# Hydroxymyristoyl-ACP dehydratase: a helical minibinder and the surface it covers

The binder covers a surface built mostly from loops, with a short stretch of helix and the edges of two strands beside them. Much of it is nonpolar: prolines, leucines, a methionine and two phenylalanines. Serine, threonine and exposed backbone groups break up the greasy areas and offer hydrogen bonds. The target is hydroxymyristoyl-ACP dehydratase from Burkholderiales, possibly a single domain of it, an enzyme of bacterial fatty acid synthesis.

Target sequence: MHGRPGAAGGGGRVLERAGIARLIPHSGSMCLLARLEHWDAERIVCSATSHRDAANPLRTASGLLAPCAIEYAAQAMALHGALIGQEAGSAASPGFLASARGVQFHRLRLDDLAGELRIEAQRQAGDAQQILYHFRVQHAGQPVAEGRAAVVLNTPLSA

Starting binder, 84 residues: GKEIIEAIKKFAPYIFNPEKFEKELSEEEKELVVNLIVFMNLMGLNEEYKDDDSEMAKLIKKMLKDFKPKIEKMIEEYEKKKKQ

The two are predicted to dock like this:
């Protein structure tokens, strides 16, 4: 019940997996995120536990490989776009990852990391067609992956 | 190899269009497309590191080697179901 200075919409609100799944195109097991921890116009922070799930749709015979961290970041960015659009009253759909560049991995696989993944994405630049983010995926305060990503903003379907 | 490139070309309208992805693809197709996106990013990273002999360059090659058979199997299973 404490007042929120300057708060006007859903900024900073926590969402669980079901709330996240309603905002991004990824449904069921394809929704990799567990919780929205924090967001504002420039930045989003999410957590995930699906890297431990045997049913994760991105698993190979070698487990869940570190490049899948890029998809975790992509879903966080899609969620970020959806939240910004929702707050602005926009009908714009969430963005979709077009490319990742300058990516560094500090691990081979994710599936043996006990506890949560932490996913951060920070907007750096963009226009009506494309937004650039810097992303970072961590576990227990240690780096897992980081890089830059371009998110393509989709035009609403015409009739 | 080449079947993966063909699959990327076939699914390109969905790779770059989240609304088509959400509305037009089955759950199996969504899984395939997401795996193709991950593989595309790996191929791009491999090219970025092609003249690098660091541990990162070796890791990227290992990841590609591990992903390739999964993608090929997913494409094969998708094509079988389309012919039924």

Nothing here has been tested at the bench: the structures are modelled, and every effect on binding is a computed prediction.

In the starting model, three binder helices share the work. Helix 2 sets P18 and F21 against the target's P25 and F96. Helix 3 runs past M30, P57, L58, P67 and F105. Helix 4 lies along T60 to C68 and reaches F105 and L108. Each mutant below is compared with the best design so far, and its edits carry forward only if it takes that place.

## Helices 3 and 4 over P57 to C68

Introduced into this binder, F16Y, D66T and F67W together are predicted to be a large setback for binding. F16, on helix 1, has no steady target contact. On helix 4, D66 hydrogen-bonds to the target's S62 and touches L65, while F67 lies against T60, L65 and C68. The mutant gives no dependable pose, so its new contacts cannot be read. Threonine removes the negative charge at 66 and tryptophan adds bulk at 67; either may contribute, but the trial cannot separate them. The starting design stays the best so far.

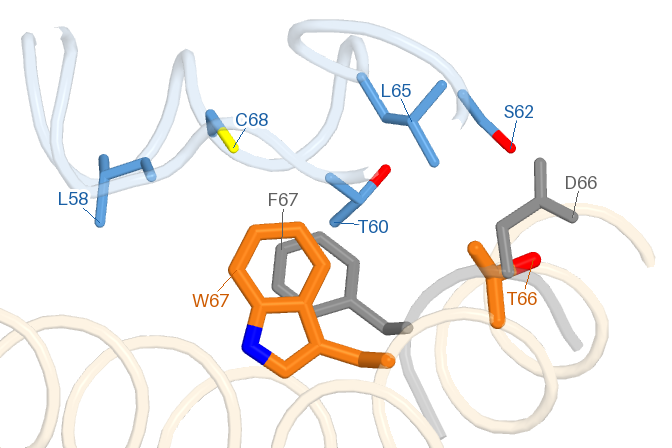
Close-up of D66T and F67W, old side chains gray and new ones orange, with the target's L58, T60, S62, L65 and C68 in blue. Throughout, dashed lines are the polar contacts of just the one model drawn; the text goes by what most predictions agree on, which may be fewer bonds.

Given N35V, the model would expect binding that is improved. N35 sits on helix 3, where its side chain hydrogen-bonds to the backbone of the target's P57 and rests on L58. V35 gives up that bond and only grazes the same two residues. Elsewhere, P18 gains G95, while F67 loses C68 and K70 loses its bond to the L58 backbone. The contact list alone doesn't account for the gain, though a nonpolar side chain plausibly suits a spot beside proline and leucine. This mutant becomes the best design so far.

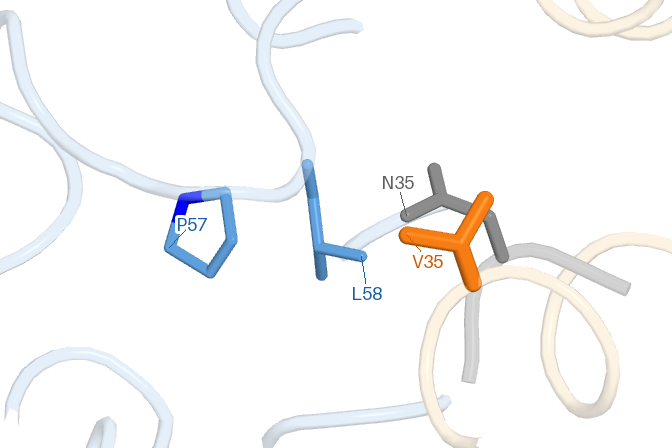
Close-up of N35V, with the target's P57 and L58.

Adding V38R and M56Q to the binder should make binding much weaker, by the model's estimate. V38, on helix 3, packs against the target's L58 and E71; M56, on helix 4, packs against Q104 and F105. No reliable pose comes back for the mutant. A likely difficulty is arginine's size and charge in place of a small nonpolar side chain, but the two edits arrive together. The N35V design remains the best so far.

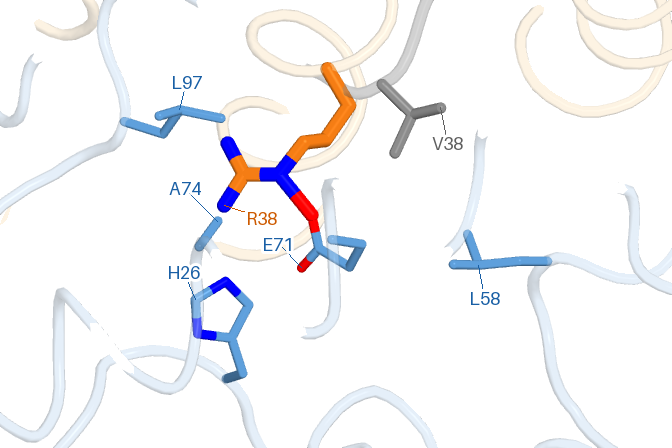
Close-up of V38R, with the target's H26, L58, E71, A74 and L97.

## The P25 loop, S62 and the strand at N154

Introduced into this binder, E22Q and L42Q are predicted to be a large setback for binding. E22, on helix 2, touches the target's P25, and L42, on helix 3, packs on P67. The model again fails to settle on a pose. Glutamine at 42 puts a polar group where leucine meets a proline, which may be costly; E22Q also removes a charge, and this mutant cannot apportion the loss. The best design so far is unchanged.

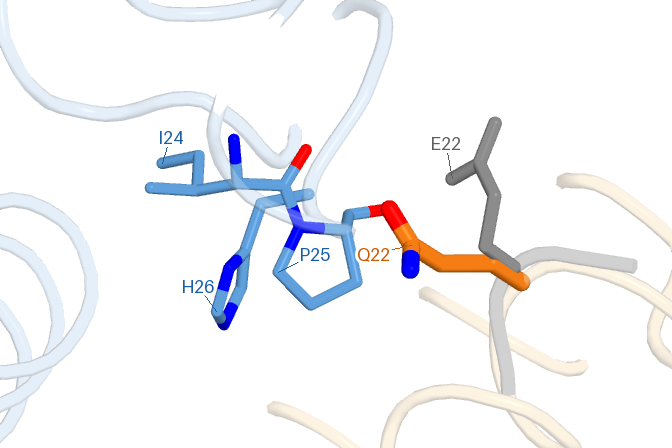
Close-up of E22Q, the mutant laid onto the earlier design's pose, with the target's I24, P25 and H26.

Given E27T and D66E, the model would expect binding that is improved. E27, on helix 3, hydrogen-bonds to the target's S27, and T27 has no steady contact in its place. On helix 4, E66 does what D66 did, bonding to S62 and resting on T60, with the same charge on a longer side chain. The contacts don't explain the gain, and neither edit can claim it alone. Both carry forward in the new best design so far.

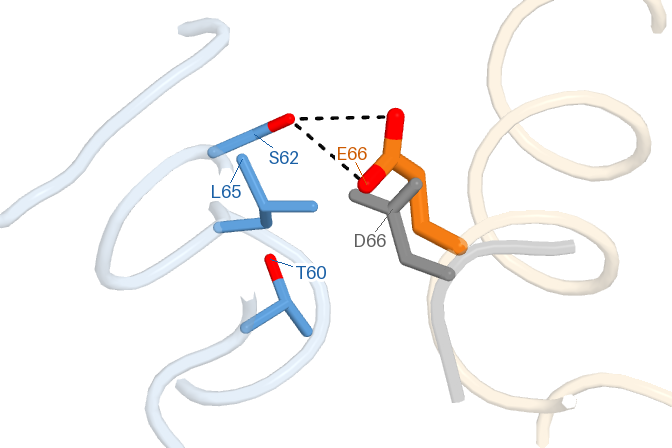
Close-up of D66E, with the target's T60, S62 and L65.

Adding E19D and V38G to the binder should make binding weaker, the model predicts. On helix 2, D19 rests on the target's N154, which E19 only grazes. On helix 3, V38 has light contact with L58 and E71, and G38 has none. P18 gains V152 and L153 and E31 gains a bond to S27, but E31 loses P57, V34 loses M30 and L42 loses P67. The missing nonpolar side chain at 38 is a plausible cause, not an isolated one. The best design so far keeps E19 and V38.

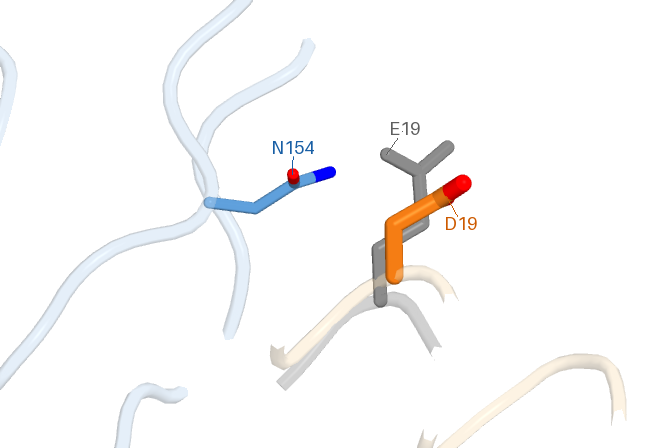
Close-up of E19D, the old binder laid onto the new pose, with the target's N154.

## The middle of helix 3, from P25 to F105

Introduced into this binder, V34Q, V35I and L42I are predicted to be an improvement for binding. All three sit on helix 3. V34 packs on the target's M30 and E71; Q34 keeps M30, adds H26 and hydrogen-bonds to the P25 backbone. V35 barely meets P57 and L58, whereas the larger I35 packs on M30 and P57. I42 holds P67 just as L42 did. L45 also gains P67 and I70. Fuller nonpolar contact and the new bond may both help, but the credit stays with the set, which becomes the best design so far.

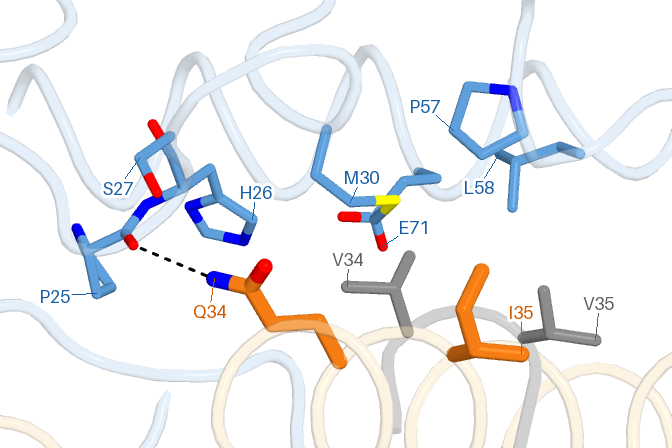
Close-up of V34Q and V35I, with the target's P25, H26, S27, M30, P57, L58 and E71.

Given Q34K and L45N, the model would expect binding that is greatly diminished. K34 still touches the target's H26 and M30 and adds S27, but loses the bond to the P25 backbone. L45, further along helix 3, packs on P67, I70, V103 and F105; N45 has only a faint contact with A100. The whole pose shifts, and F21, I35 and I37 each lose a contact. Replacing leucine with a polar side chain amid nonpolar neighbours is a likely part of the cost. The best design so far keeps Q34 and L45.

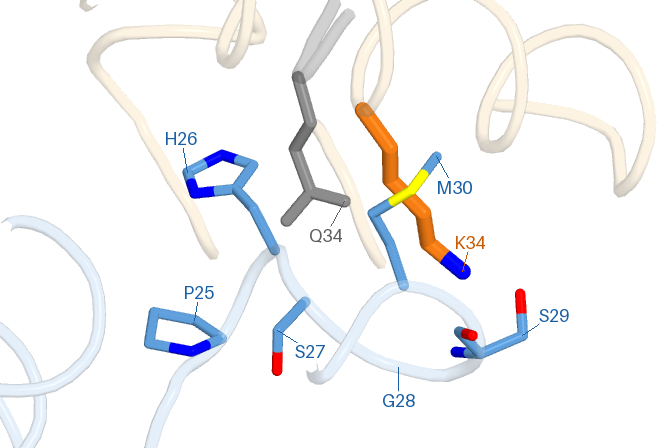
Close-up of Q34K, with the target's P25, H26, S27, G28, S29 and M30.

Adding I35V and L59I to the binder should make binding no different, according to the model. V35 falls back to a faint contact with the target's M30, where I35 packs on M30 and P57. On helix 4, I59 meets L65 and L108 exactly as L59 does. Both edits swap one aliphatic side chain for another, which fits a small effect. Neither carries forward.

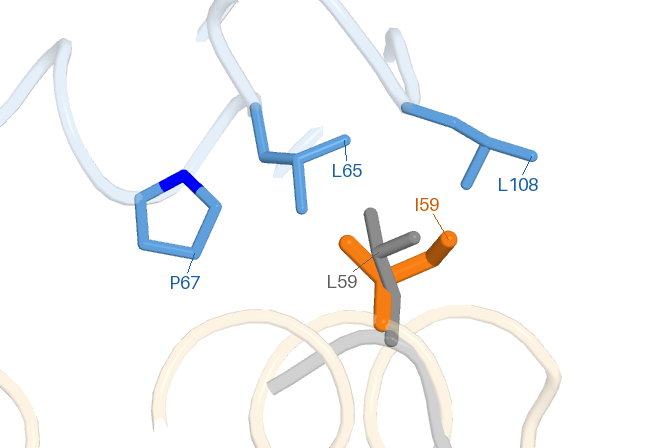
Close-up of L59I, with the target's L65, P67 and L108.

## Helix 4 beside T60, and the edges of helices 1 to 3

Introduced into this binder, F67L is predicted to be a neutral change for binding. F67, on helix 4, lies against the target's L58 and T60; L67 keeps only T60. Around it, L59 gains P67 and K62 gains L65, while I35 loses P57 and L45 loses P67. Q34 moves its bond from the P25 backbone to that of S27. Leucine is smaller but still nonpolar, so the site seems not to depend on an aromatic ring. F67 stays in the best design so far.

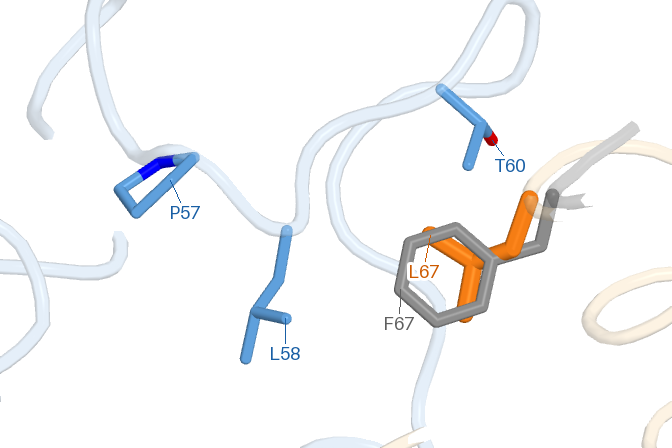
Close-up of F67L, with the target's P57, L58 and T60.

Given Y14S and E31L, the model would expect binding that is unaltered. Y14, on helix 1, only grazes the target's F96, and S14 does the same. E31, on helix 3, has no steady contact; L31 lightly meets M30 and P57. Q34 again trades the P25 backbone for that of S27. With so little contact before or after, a small effect is unsurprising. The best design so far stands.

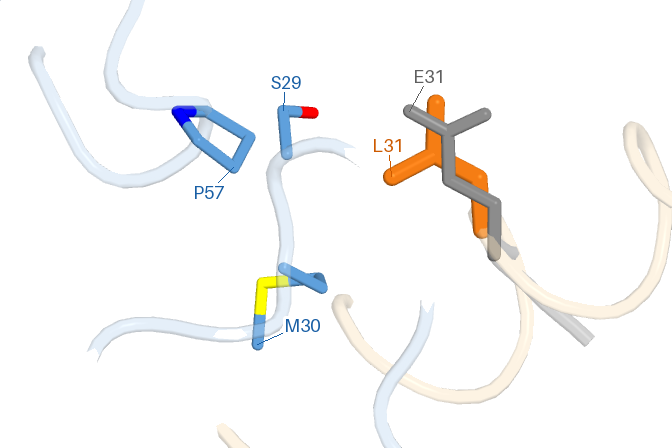
Close-up of E31L, with the target's S29, M30 and P57.

Adding P18A, E66R and K70E to the binder should make binding much weaker, the model predicts. On helix 2, P18 packs on the target's P94, G95 and F96, and A18 keeps only F96. On helix 4, E66 bonds to T60 and S62, and R66 retains only S62. K70 bonds to the backbones of P57 and R59; E70 merely rests on T60. The pose shifts too. Reversing two charges where both side chains hydrogen-bond may well be harmful, though P18A cannot be cleared. None of the three carries forward.

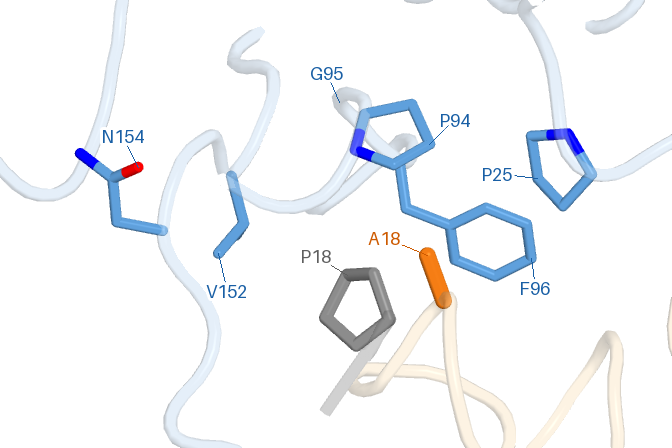
Close-up of P18A, with the target's P25, P94, G95, F96, V152 and N154.

Introduced into this binder, L59I and F67L as a pair are predicted to be an improvement for binding. I59 keeps the target's L65 and L108, and L67 keeps T60 but not L58. K62 gains L65, and Q34 loses its bond to the P25 backbone. Earlier, F67L alone and L59I alongside I35V each left predicted binding about level, so the gain belongs to the pair. These contacts don't explain it. Both edits enter the best design so far.

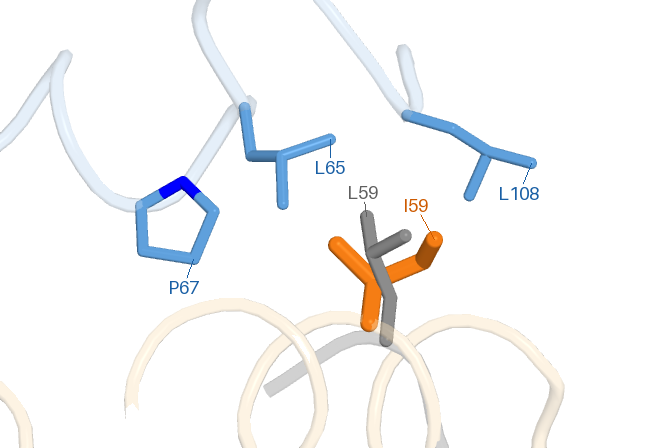
Close-up of L59I in the mutant that also carries F67L, with the target's L65, P67 and L108.

## Helix 4 from Q104 to L108, and its neighbours

Given E55N and M56Q, the model would expect binding that is unaltered. On helix 4, E55 touches the target's L108, and N55 has no steady contact. M56 packs on P67 and F105; Q56 instead packs on Q104 and F105, bonding to the Q104 side chain and the F105 backbone. New polar contacts may offset lost nonpolar ones. M56Q is tolerated here, which makes V38R the likelier culprit in their earlier pairing, though the surrounding design has changed. E55 and M56 stay.

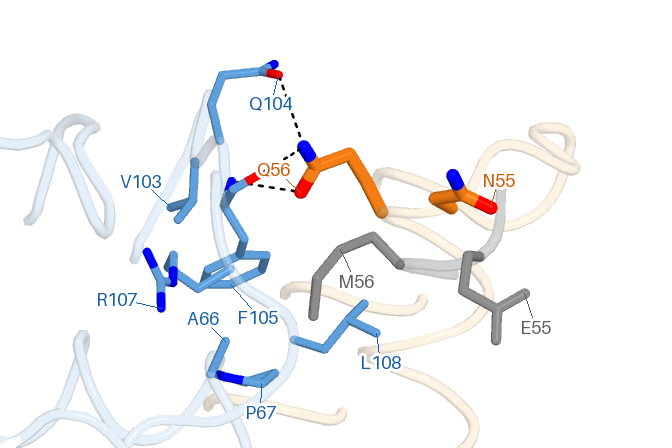
Close-up of E55N and M56Q, with the target's A66, P67, V103, Q104, F105, R107 and L108.

Adding N17S and M63T to the binder should make binding no different, the model suggests. N17, in a loop, grazes the target's N154, and S17 has no steady contact. On helix 4, M63 packs on L65, P67 and C68; T63 keeps the first two. I59 gains P67 and I60 gains F105, while L45 loses P67 and E55 loses L108. Threonine's smaller side chain still covers most of the site, which may be why little changes. Neither edit is kept.

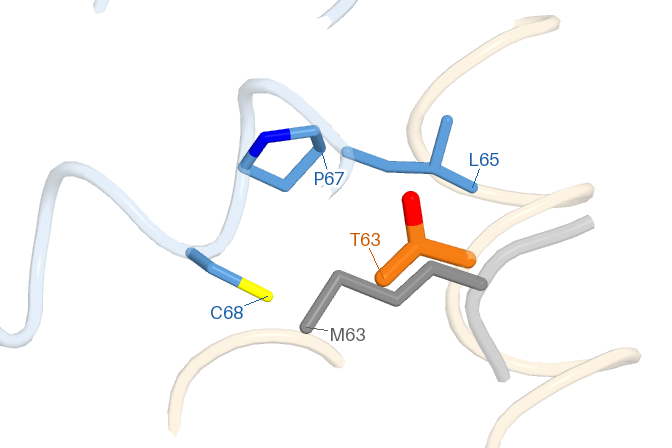
Close-up of M63T, with the target's L65, P67 and C68.

Introduced into this binder, T27E, N41A and M56S are predicted to be an improvement for binding. On helix 3, E27 restores the starting residue and grazes the target's S27, while A41 keeps the contact with L97 that N41 had. On helix 4, S56 gives up packing on P67 and F105 but hydrogen-bonds to Q104 and the F105 backbone. L45 gains R101 but loses P67 and I70. The small polar serine suits the polar groups near Q104, a possible part of the gain, which the three edits share. Together they make the new best design so far.

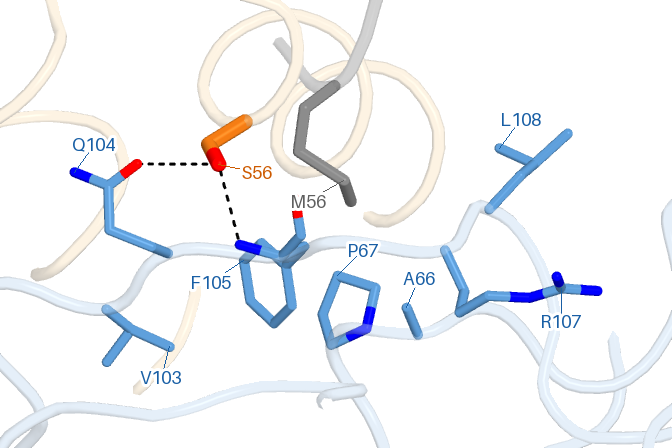
Close-up of M56S, with the target's A66, P67, V103, Q104, F105, R107 and L108.

Given E22A, N46W and K62L, the model would expect binding that is unaltered. On helix 2, E22 touches the target's P25 and A22 does not. N46, on helix 3, has no steady contact, and neither does W46. On helix 4, K62 bonds to S62 and packs on L65 and L108; L62 keeps only L65. E66 gains A61. The lost contacts seem to matter little or to be offset. The previous mutant, with E27, A41 and S56, therefore remains the best and is the final design.

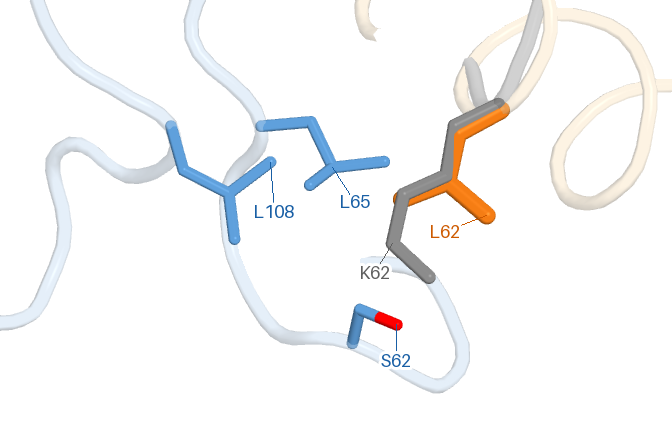
Close-up of K62L, with the target's S62, L65 and L108.

Final design: GKEIIEAIKKFAPYIFNPEKFEKELSEEEKELVQILIVFMAIMGLNEEYKDDDSESAKIIKKMLKELKPKIEKMIEEYEKKKKQ

It is predicted to bind far better than the starting design, from which it differs by V34Q, N35I, N41A, L42I, M56S, L59I, D66E and F67L.

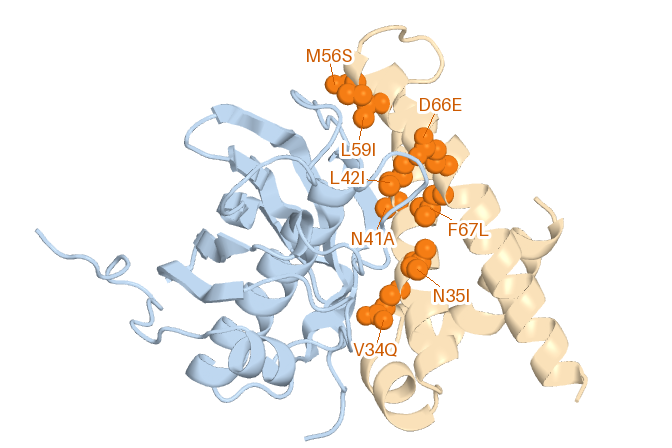
The whole final complex, target pale blue and binder pale orange, with side chains that differ from the start as orange spheres.

## What this target wants from a binder

The predictions favor a nonpolar ridge on helix 3. Position 35 does best with an aliphatic side chain facing M30 and P57: N35V is the clearest single-edit gain, and valine and isoleucine look similar there. V38 is worth keeping, since arginine and glycine both appear in weakened mutants. Leucine or isoleucine suits 42 against P67, and leucine suits 45 near V103 and F105. Polar replacements at both appear only in mutants with large predicted losses, always with a second edit.

Helix 4 needs a mixture. An acid at 66 serves T60 and S62, and lysine at 70 reaches the backbones of P57 and R59; mutants that lose these charges do badly, though never through one edit alone. Position 59 accepts leucine or isoleucine, and 67 accepts phenylalanine or leucine, while tryptophan there is doubtful. Position 56 can be polar, with serine or glutamine reaching Q104 and the F105 backbone.

On helix 2, P18 is a sensible residue to hold against P25 and F96, though its replacement was never tried alone. Positions 14, 17, 31, 46 and 55 look forgiving. The main things to avoid are charge or polarity in the helix 3 ridge, and reversed charges beside T60 and S62.